The surface covered by this binder is made mostly of β-strands, flanked by a loop near the target's N-terminus and the start of a helix. It mixes hydrophobic side chains with lysines and arginines. The target is an archaeal protein containing a transcriptional coactivator p15 (PC4) C-terminal domain, and the binder is a nanobody.

Target sequence: MANRPIKKFKSGSLEAAIWFNERENNGEIVGFKTVSLKKSWKDKEKDVWRNETLNIRKQDIAKLLVILNKVQEELLLNKEDNENE

Starting nanobody: QVQLQESGGGLVQAGGSLRLSCAASGRTDSIEFMGWFRQAPGKEREFVATIFWSDGDTYYTDSVKGRFTISRDNAKNTVYLQMNSLKPDDTAVYYCAAIVEDEENEDEWIYYYYWGQGTQVTVSS

Numbering runs sequentially along each chain, not by an antibody scheme. All structures and outcomes here are computed, and none has been checked by experiment.

At the start, the nanobody's CDR3 loop pairs with a target strand: the backbones of Trp109 and Tyr111 hydrogen bond to those of target Lys33 and Gly31. Binder Glu32 in CDR1 and Asp55 in CDR2 form salt bridges with target Lys33 and Lys7, respectively. Each variant swaps binder residues in the incumbent, the best design so far, and is compared with it.

## Variant 1

What does Phe52Thr do in CDR2?

It is predicted to boost binding greatly and becomes the incumbent. Neither the large ring nor the small, polar threonine touches the target consistently. Elsewhere, binder Glu101 loses its salt bridge to target Lys58, and binder Tyr112 leaves target Val30. The contacts do not explain the gain.

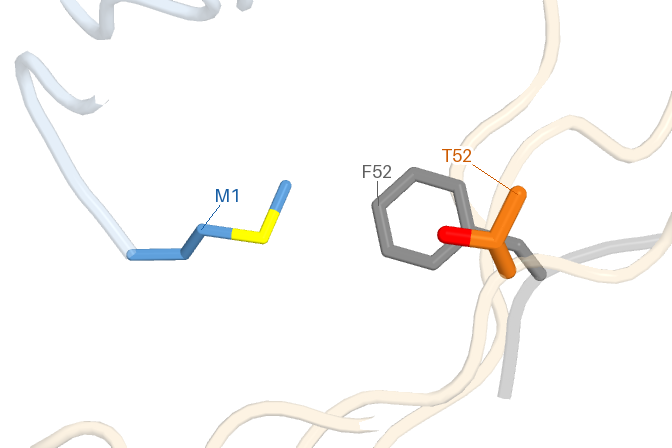
Phe52Thr near target Met1, with the old side chain gray, the new one orange and the target blue. These views use one predicted model apiece and draw its polar contacts as dashes; the discussion ignores those that don't recur across predictions.

## Variant 2

How does Glu32Asp + Thr50Gln + Asp55Gln + Glu108Lys fare?

It underperforms in silico and is dropped. The shorter Asp32 loses the salt bridge to target Lys33, while Gln50 trades packing on target Met1 for packing and a hydrogen bond with target Arg4. Binder positions 55 and 108 have only glancing contacts to lose. The broken bridge may outweigh the gains, though no swap is tested alone.

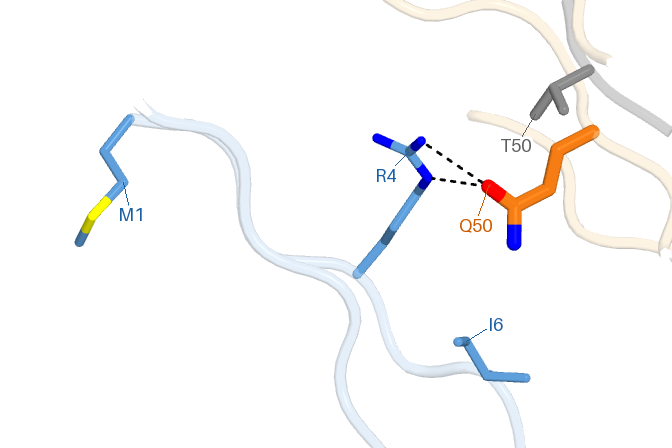
Thr50Gln beside target Met1, Arg4 and Ile6.

## Variant 3

What follows from Asp29Tyr + Glu101Tyr + Tyr112Arg?

The set is predicted to be advantageous and is carried forward. Tyr101 hydrogen bonds to target Lys58, which the glutamate only grazes. Arg112 brushes target Val30, binder position 29 still has no stable contact, and binder Tyr111 gains packing on target Phe32. The new hydrogen bond plausibly helps, but the credit belongs to the group.

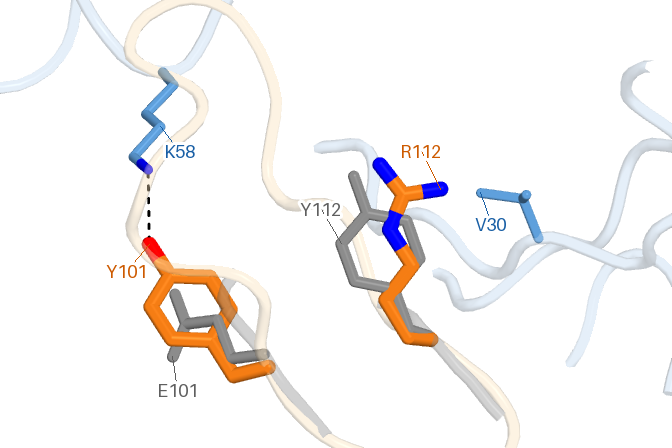
Glu101Tyr and Tyr112Arg with target Val30 and Lys58.

## Variant 4

Does Phe33Tyr + Asp55Asn + Tyr111Asn help or hurt?

It is predicted to be severely damaging, and the incumbent stays. No reliable bound arrangement emerges, so only the old contacts offer clues. Binder Tyr111 lies against target Phe20, Gly31, Phe32 and Lys33, a patch that a small, polar asparagine probably cannot cover. The other swaps look milder, since Tyr33 keeps a ring and Asp55 has no firm contact in this incumbent.

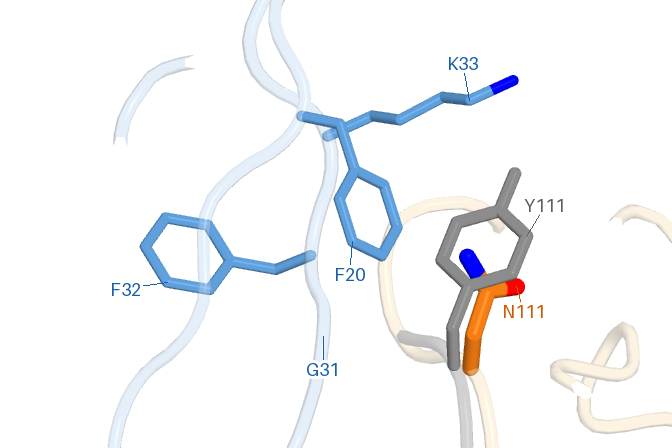
Tyr111Asn laid onto the incumbent's pose, with target Phe20, Gly31, Phe32 and Lys33.

## Variant 5

What is the effect of Phe33Tyr + Thr50Ile + Thr52Asp + Tyr111Phe?

This variant outperforms in silico and takes over as incumbent. Tyr33 keeps the contact with target Phe20, exchanges target Ile6 for Pro5 and Lys33, and hydrogen bonds to that lysine. Ile50 rests on target Pro5, replacing threonine's contacts with target Met1 and Arg4. Asp52 forms a salt bridge with target Lys7, as does binder Asp57.

Phe111 gives up a hydrogen bond to target Lys33 but preserves the packing and backbone pairing, suggesting that the ring matters more than the hydroxyl. The individual contributions cannot be separated.

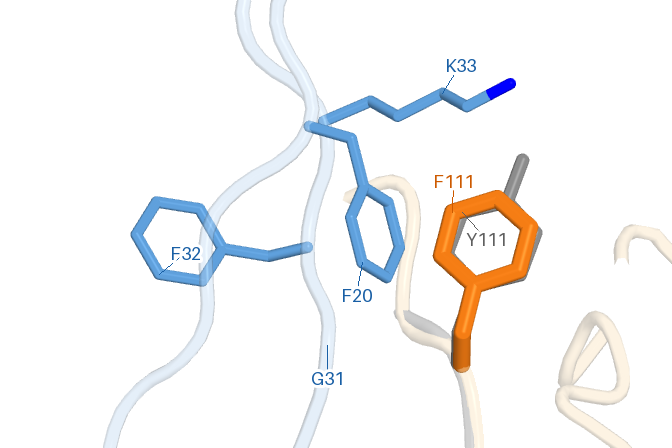
Tyr111Phe against target Phe20, Gly31, Phe32 and Lys33.

## Variant 6

Where does Tyr33Phe + Tyr101Glu + Arg112Lys lead?

It is predicted to diminish binding and is set aside. Binder Phe33 retains only target Phe20, Glu101 loses the hydrogen bond to target Lys58, and Lys112 no longer brushes target Val30. Binder Ile50 and Tyr59 also leave target Pro5. Both tyrosines arrived in improved variants, so their polar-tipped rings plausibly suit the neighboring target lysines.

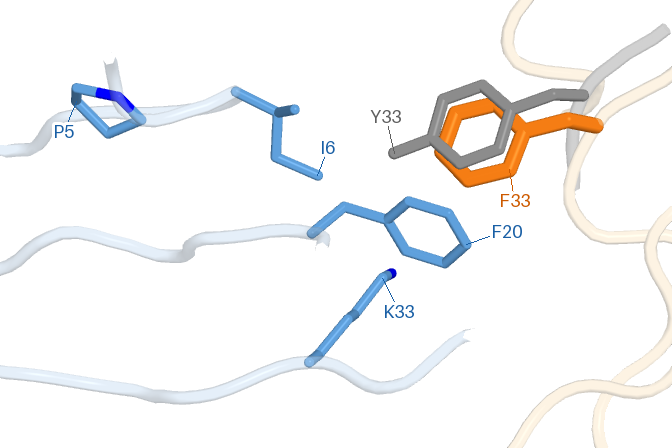
Tyr33Phe among target Pro5, Ile6, Phe20 and Lys33.

## Variant 7

How does Asp55Tyr + Tyr59Phe + Trp109Glu + Phe111Leu compare?

It underperforms badly in silico, yields no trustworthy complex and is discarded. In the incumbent, Trp109 packs against target Lys33, Val35, Arg57, Lys58 and Ile61. Glutamate complements the charges there but lacks the broad nonpolar face. The swaps also remove the ring at binder position 111 and the acid that bridges from position 55 to target Lys7, so several causes are possible.

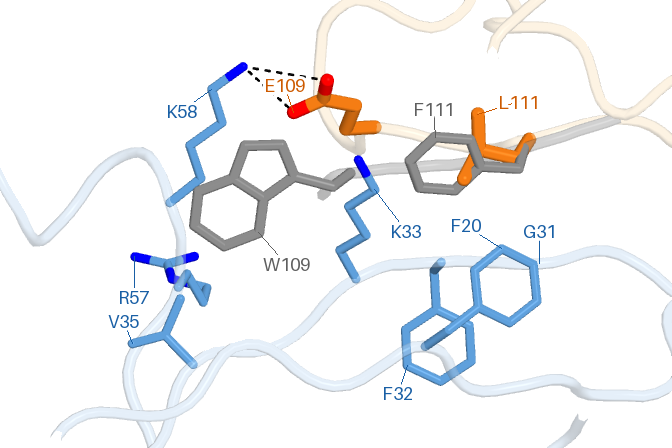
Phe111Leu and Trp109Glu with target residues including Phe20, Lys33, Val35 and Lys58.

## Variant 8

What happens with Ile99Tyr + Trp109Phe + Phe111Glu?

These swaps are predicted to diminish binding sharply and are not kept. The nanobody cannot be placed with confidence. In the incumbent, Ile99 and Phe111 both touch target Phe20. Tyr99 may crowd that spot while Glu111 brings a charge to it, and Phe109 offers less surface than tryptophan.

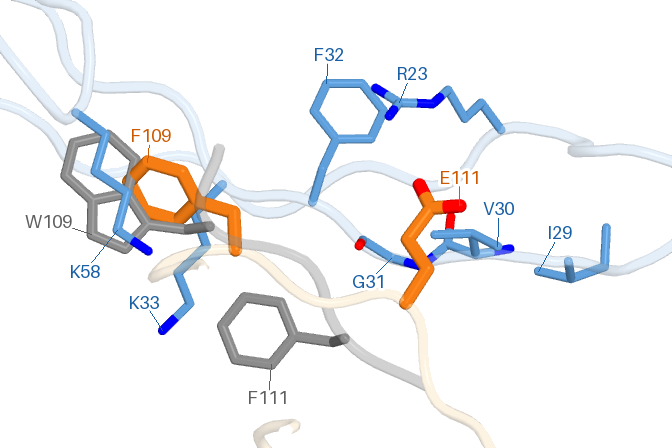
Trp109Phe and Phe111Glu laid onto the incumbent's pose, near target Gly31, Phe32, Lys33 and Lys58.

## Variant 9

What comes of Ile50Thr + Tyr59Ile + Asp107Trp + Trp109Tyr?

The combination is predicted to be highly damaging, leaving the incumbent in place. Tyr109 keeps only target Lys58 from tryptophan's contacts and loses the backbone pairing with target Lys33. Thr50 and Ile59 shift from target Pro5 to Met1 and Ile6, respectively. Trp107 gains packing on target Arg57 and Gln59 and a backbone bond to Lys58, but these apparently cannot replace what is lost.

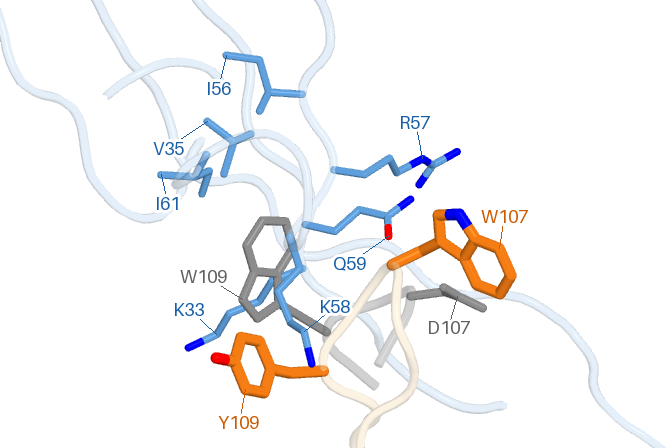
Trp109Tyr and Asp107Trp with target Lys33, Val35, Arg57, Lys58, Gln59 and Ile61.

## Variant 10

How does the design respond to Glu32Arg + Tyr101His + Glu106Ala + Ile110Val?

It underperforms by a wide margin in silico, with no dependable pose, and the swaps are dropped. Arg32 puts a positive charge where glutamate pairs with target Lys33, making repulsion a reasonable suspect. His101 may fall short of target Lys58, and Val110 offers less bulk to target Val30. Binder Glu106 has only marginal contacts to give up.

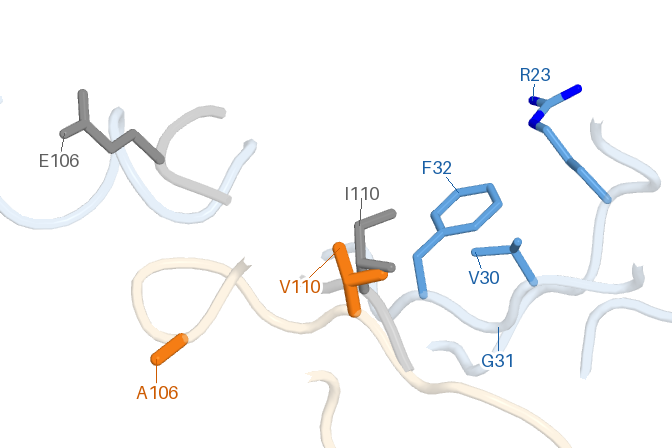
Ile110Val and Glu106Ala, shown with target Arg23, Val30, Gly31 and Phe32.

## Variant 11

What does Asp55His do alone?

It is predicted to diminish binding, so aspartate stays. The salt bridge to target Lys7 disappears, and histidine finds no lasting partner. Binder Tyr33 and Ile50 also slip off target Pro5, and binder Glu32 loses its packing on target Lys33. An acid here seems to help seat the surrounding interface.

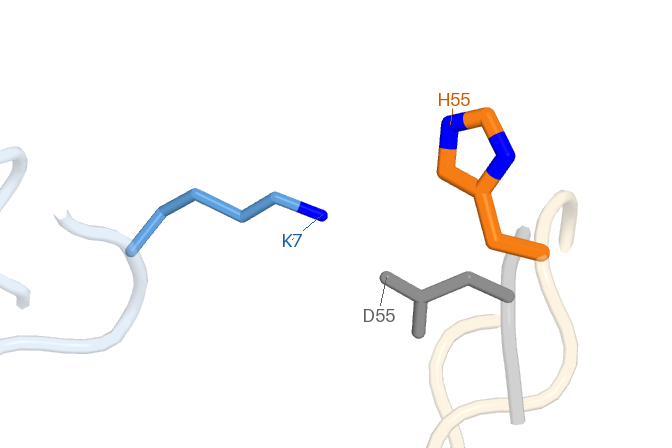
Asp55His beside target Lys7.

## Variant 12

Which way does Asp57Glu + Asp107Asn + Arg112Thr + Tyr113Glu go?

It is predicted to be very damaging and is rejected, with no credible complex to inspect. The incumbent's Tyr113 packs against target Phe20, Glu22 and Ile29 and hydrogen bonds to that glutamate. Glu113 would remove the ring and set acid against acid. Lengthening binder Asp57 might also disturb its bridge to target Lys7, while binder positions 107 and 112 only skim the surface.

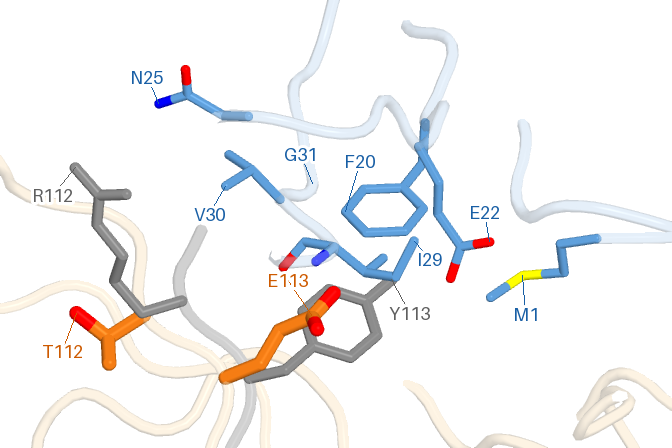
Tyr113Glu and Arg112Thr laid onto the incumbent's pose, near target Phe20, Glu22, Ile29 and Val30.

## Variant 13

What about Tyr59Leu + Glu106Arg + Glu108Ile + Phe111Trp?

In silico it underperforms heavily, so the incumbent holds. No convincing pose is found. Ile108 cannot keep glutamate's salt bridge to target Arg23, Arg106 adds positive charge near target Lys58, and Leu59 removes a ring from target Pro5. Trp111 may also be too large for phenylalanine's place. Any of these could contribute.

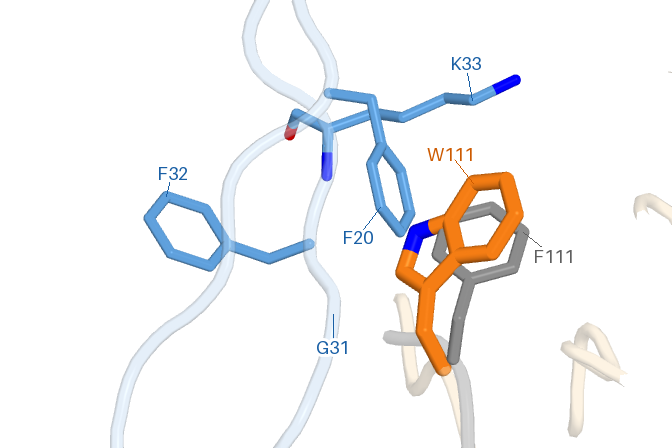
Phe111Trp laid onto the incumbent's pose, with target Phe20, Gly31, Phe32 and Lys33.

## Variant 14

How does Glu32Asp + Asn105Ser + Phe111Tyr turn out?

Though conservative, the swaps are predicted to diminish binding greatly and are not adopted. Asp32 again loses target Lys33, and binder Asp52 loses its bridge to target Lys7. Ser105 preserves the backbone hydrogen bond to target Lys58, while Tyr111 regains its bond to target Lys33 but leaves target Phe32. Since earlier incumbents carry Tyr111, the shortened acid is the likelier culprit, although tyrosine may fit this background less well.

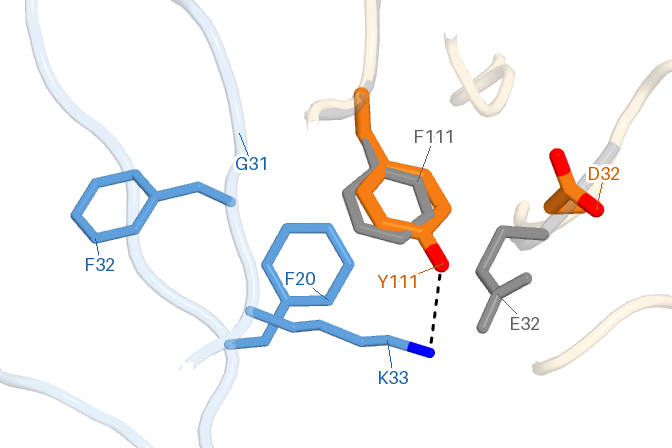
Phe111Tyr and Glu32Asp with target Phe20, Gly31, Phe32 and Lys33.

## Variant 15

What results from Tyr59Pro in CDR2?

The swap is predicted to be damaging, and tyrosine is retained. Its ring rests on target Pro5, whereas the new proline makes no consistent contact. Binder Tyr33 and Ile50 lose target Pro5 too, which suggests that these side chains settle there together. Proline may also distort the binder's backbone.

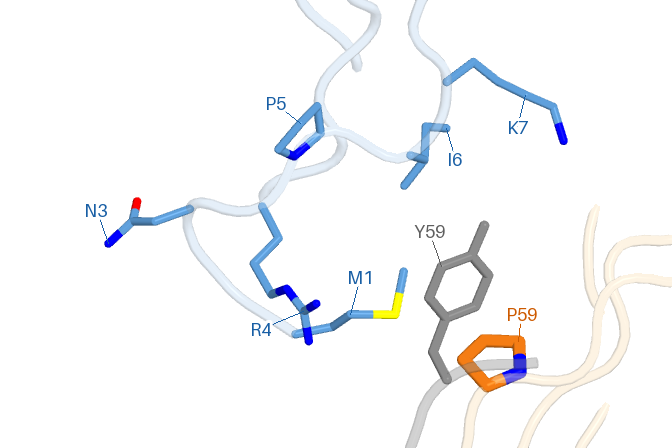
Tyr59Pro beside target Met1 and the stretch from Asn3 to Lys7.

## Variant 16

What difference does Phe111His make?

It underperforms markedly in silico, and phenylalanine stays. His111 keeps the backbone pairing and the packing on target Phe20, Gly31 and Lys33, but loses target Phe32. Binder Glu32, Tyr33 and Ile50 lose packing as well. Because this swap stands alone, it suggests that a smaller, more polar ring is a poor match for the patch.

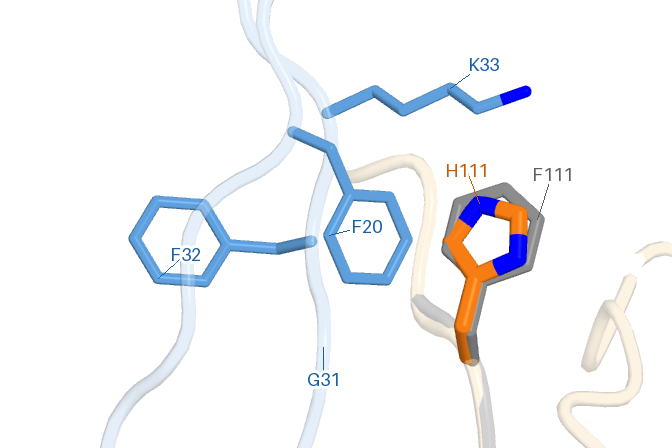
Phe111His against target Phe20, Gly31, Phe32 and Lys33.

## What the predictions favor

The best design overall is variant 5, which far outperforms the start in silico and has a confidently predicted interface. Relative to the start, it carries Asp29Tyr + Phe33Tyr + Thr50Ile + Phe52Asp + Glu101Tyr + Tyr111Phe + Tyr112Arg.

Final nanobody: QVQLQESGGGLVQAGGSLRLSCAASGRTYSIEYMGWFRQAPGKEREFVAIIDWSDGDTYYTDSVKGRFTISRDNAKNTVYLQMNSLKPDDTAVYYCAAIVYDEENEDEWIFRYYWGQGTQVTVSS

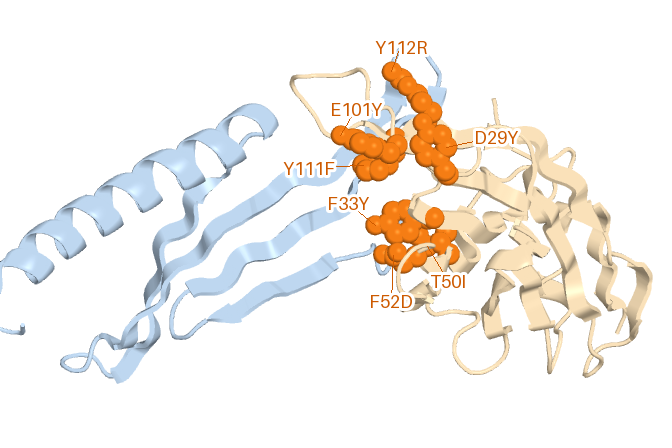
The whole final complex, with the target pale blue, the binder pale orange and the side chains that differ from the start as orange spheres.

The predictions favor a CDR3 that pairs with the target strand from Gly31 to Lys33 and covers its surroundings with aromatic rings. Binder Trp109 reaches target Val35 and Ile61, Phe111 lies on target Phe20 and Phe32, and Tyr113 meets target Glu22. Binder Tyr33, Ile50 and Tyr59 supply a second packed patch around target Pro5.

Around these patches, the models favor partners for the target's positive charges: binder Glu32 and Tyr33 for target Lys33, binder Asp52, Asp55 and Asp57 for target Lys7, binder Glu108 for target Arg23, and binder Tyr101 for target Lys58.

In the binder, they disfavor smaller or more polar residues at 109 and 111, an acid at 113, a shortened or reversed charge at 32, histidine at 55 and proline at 59. Single swaps support these cautions at 55, 59 and 111, while the rest are inferred from swaps made in groups.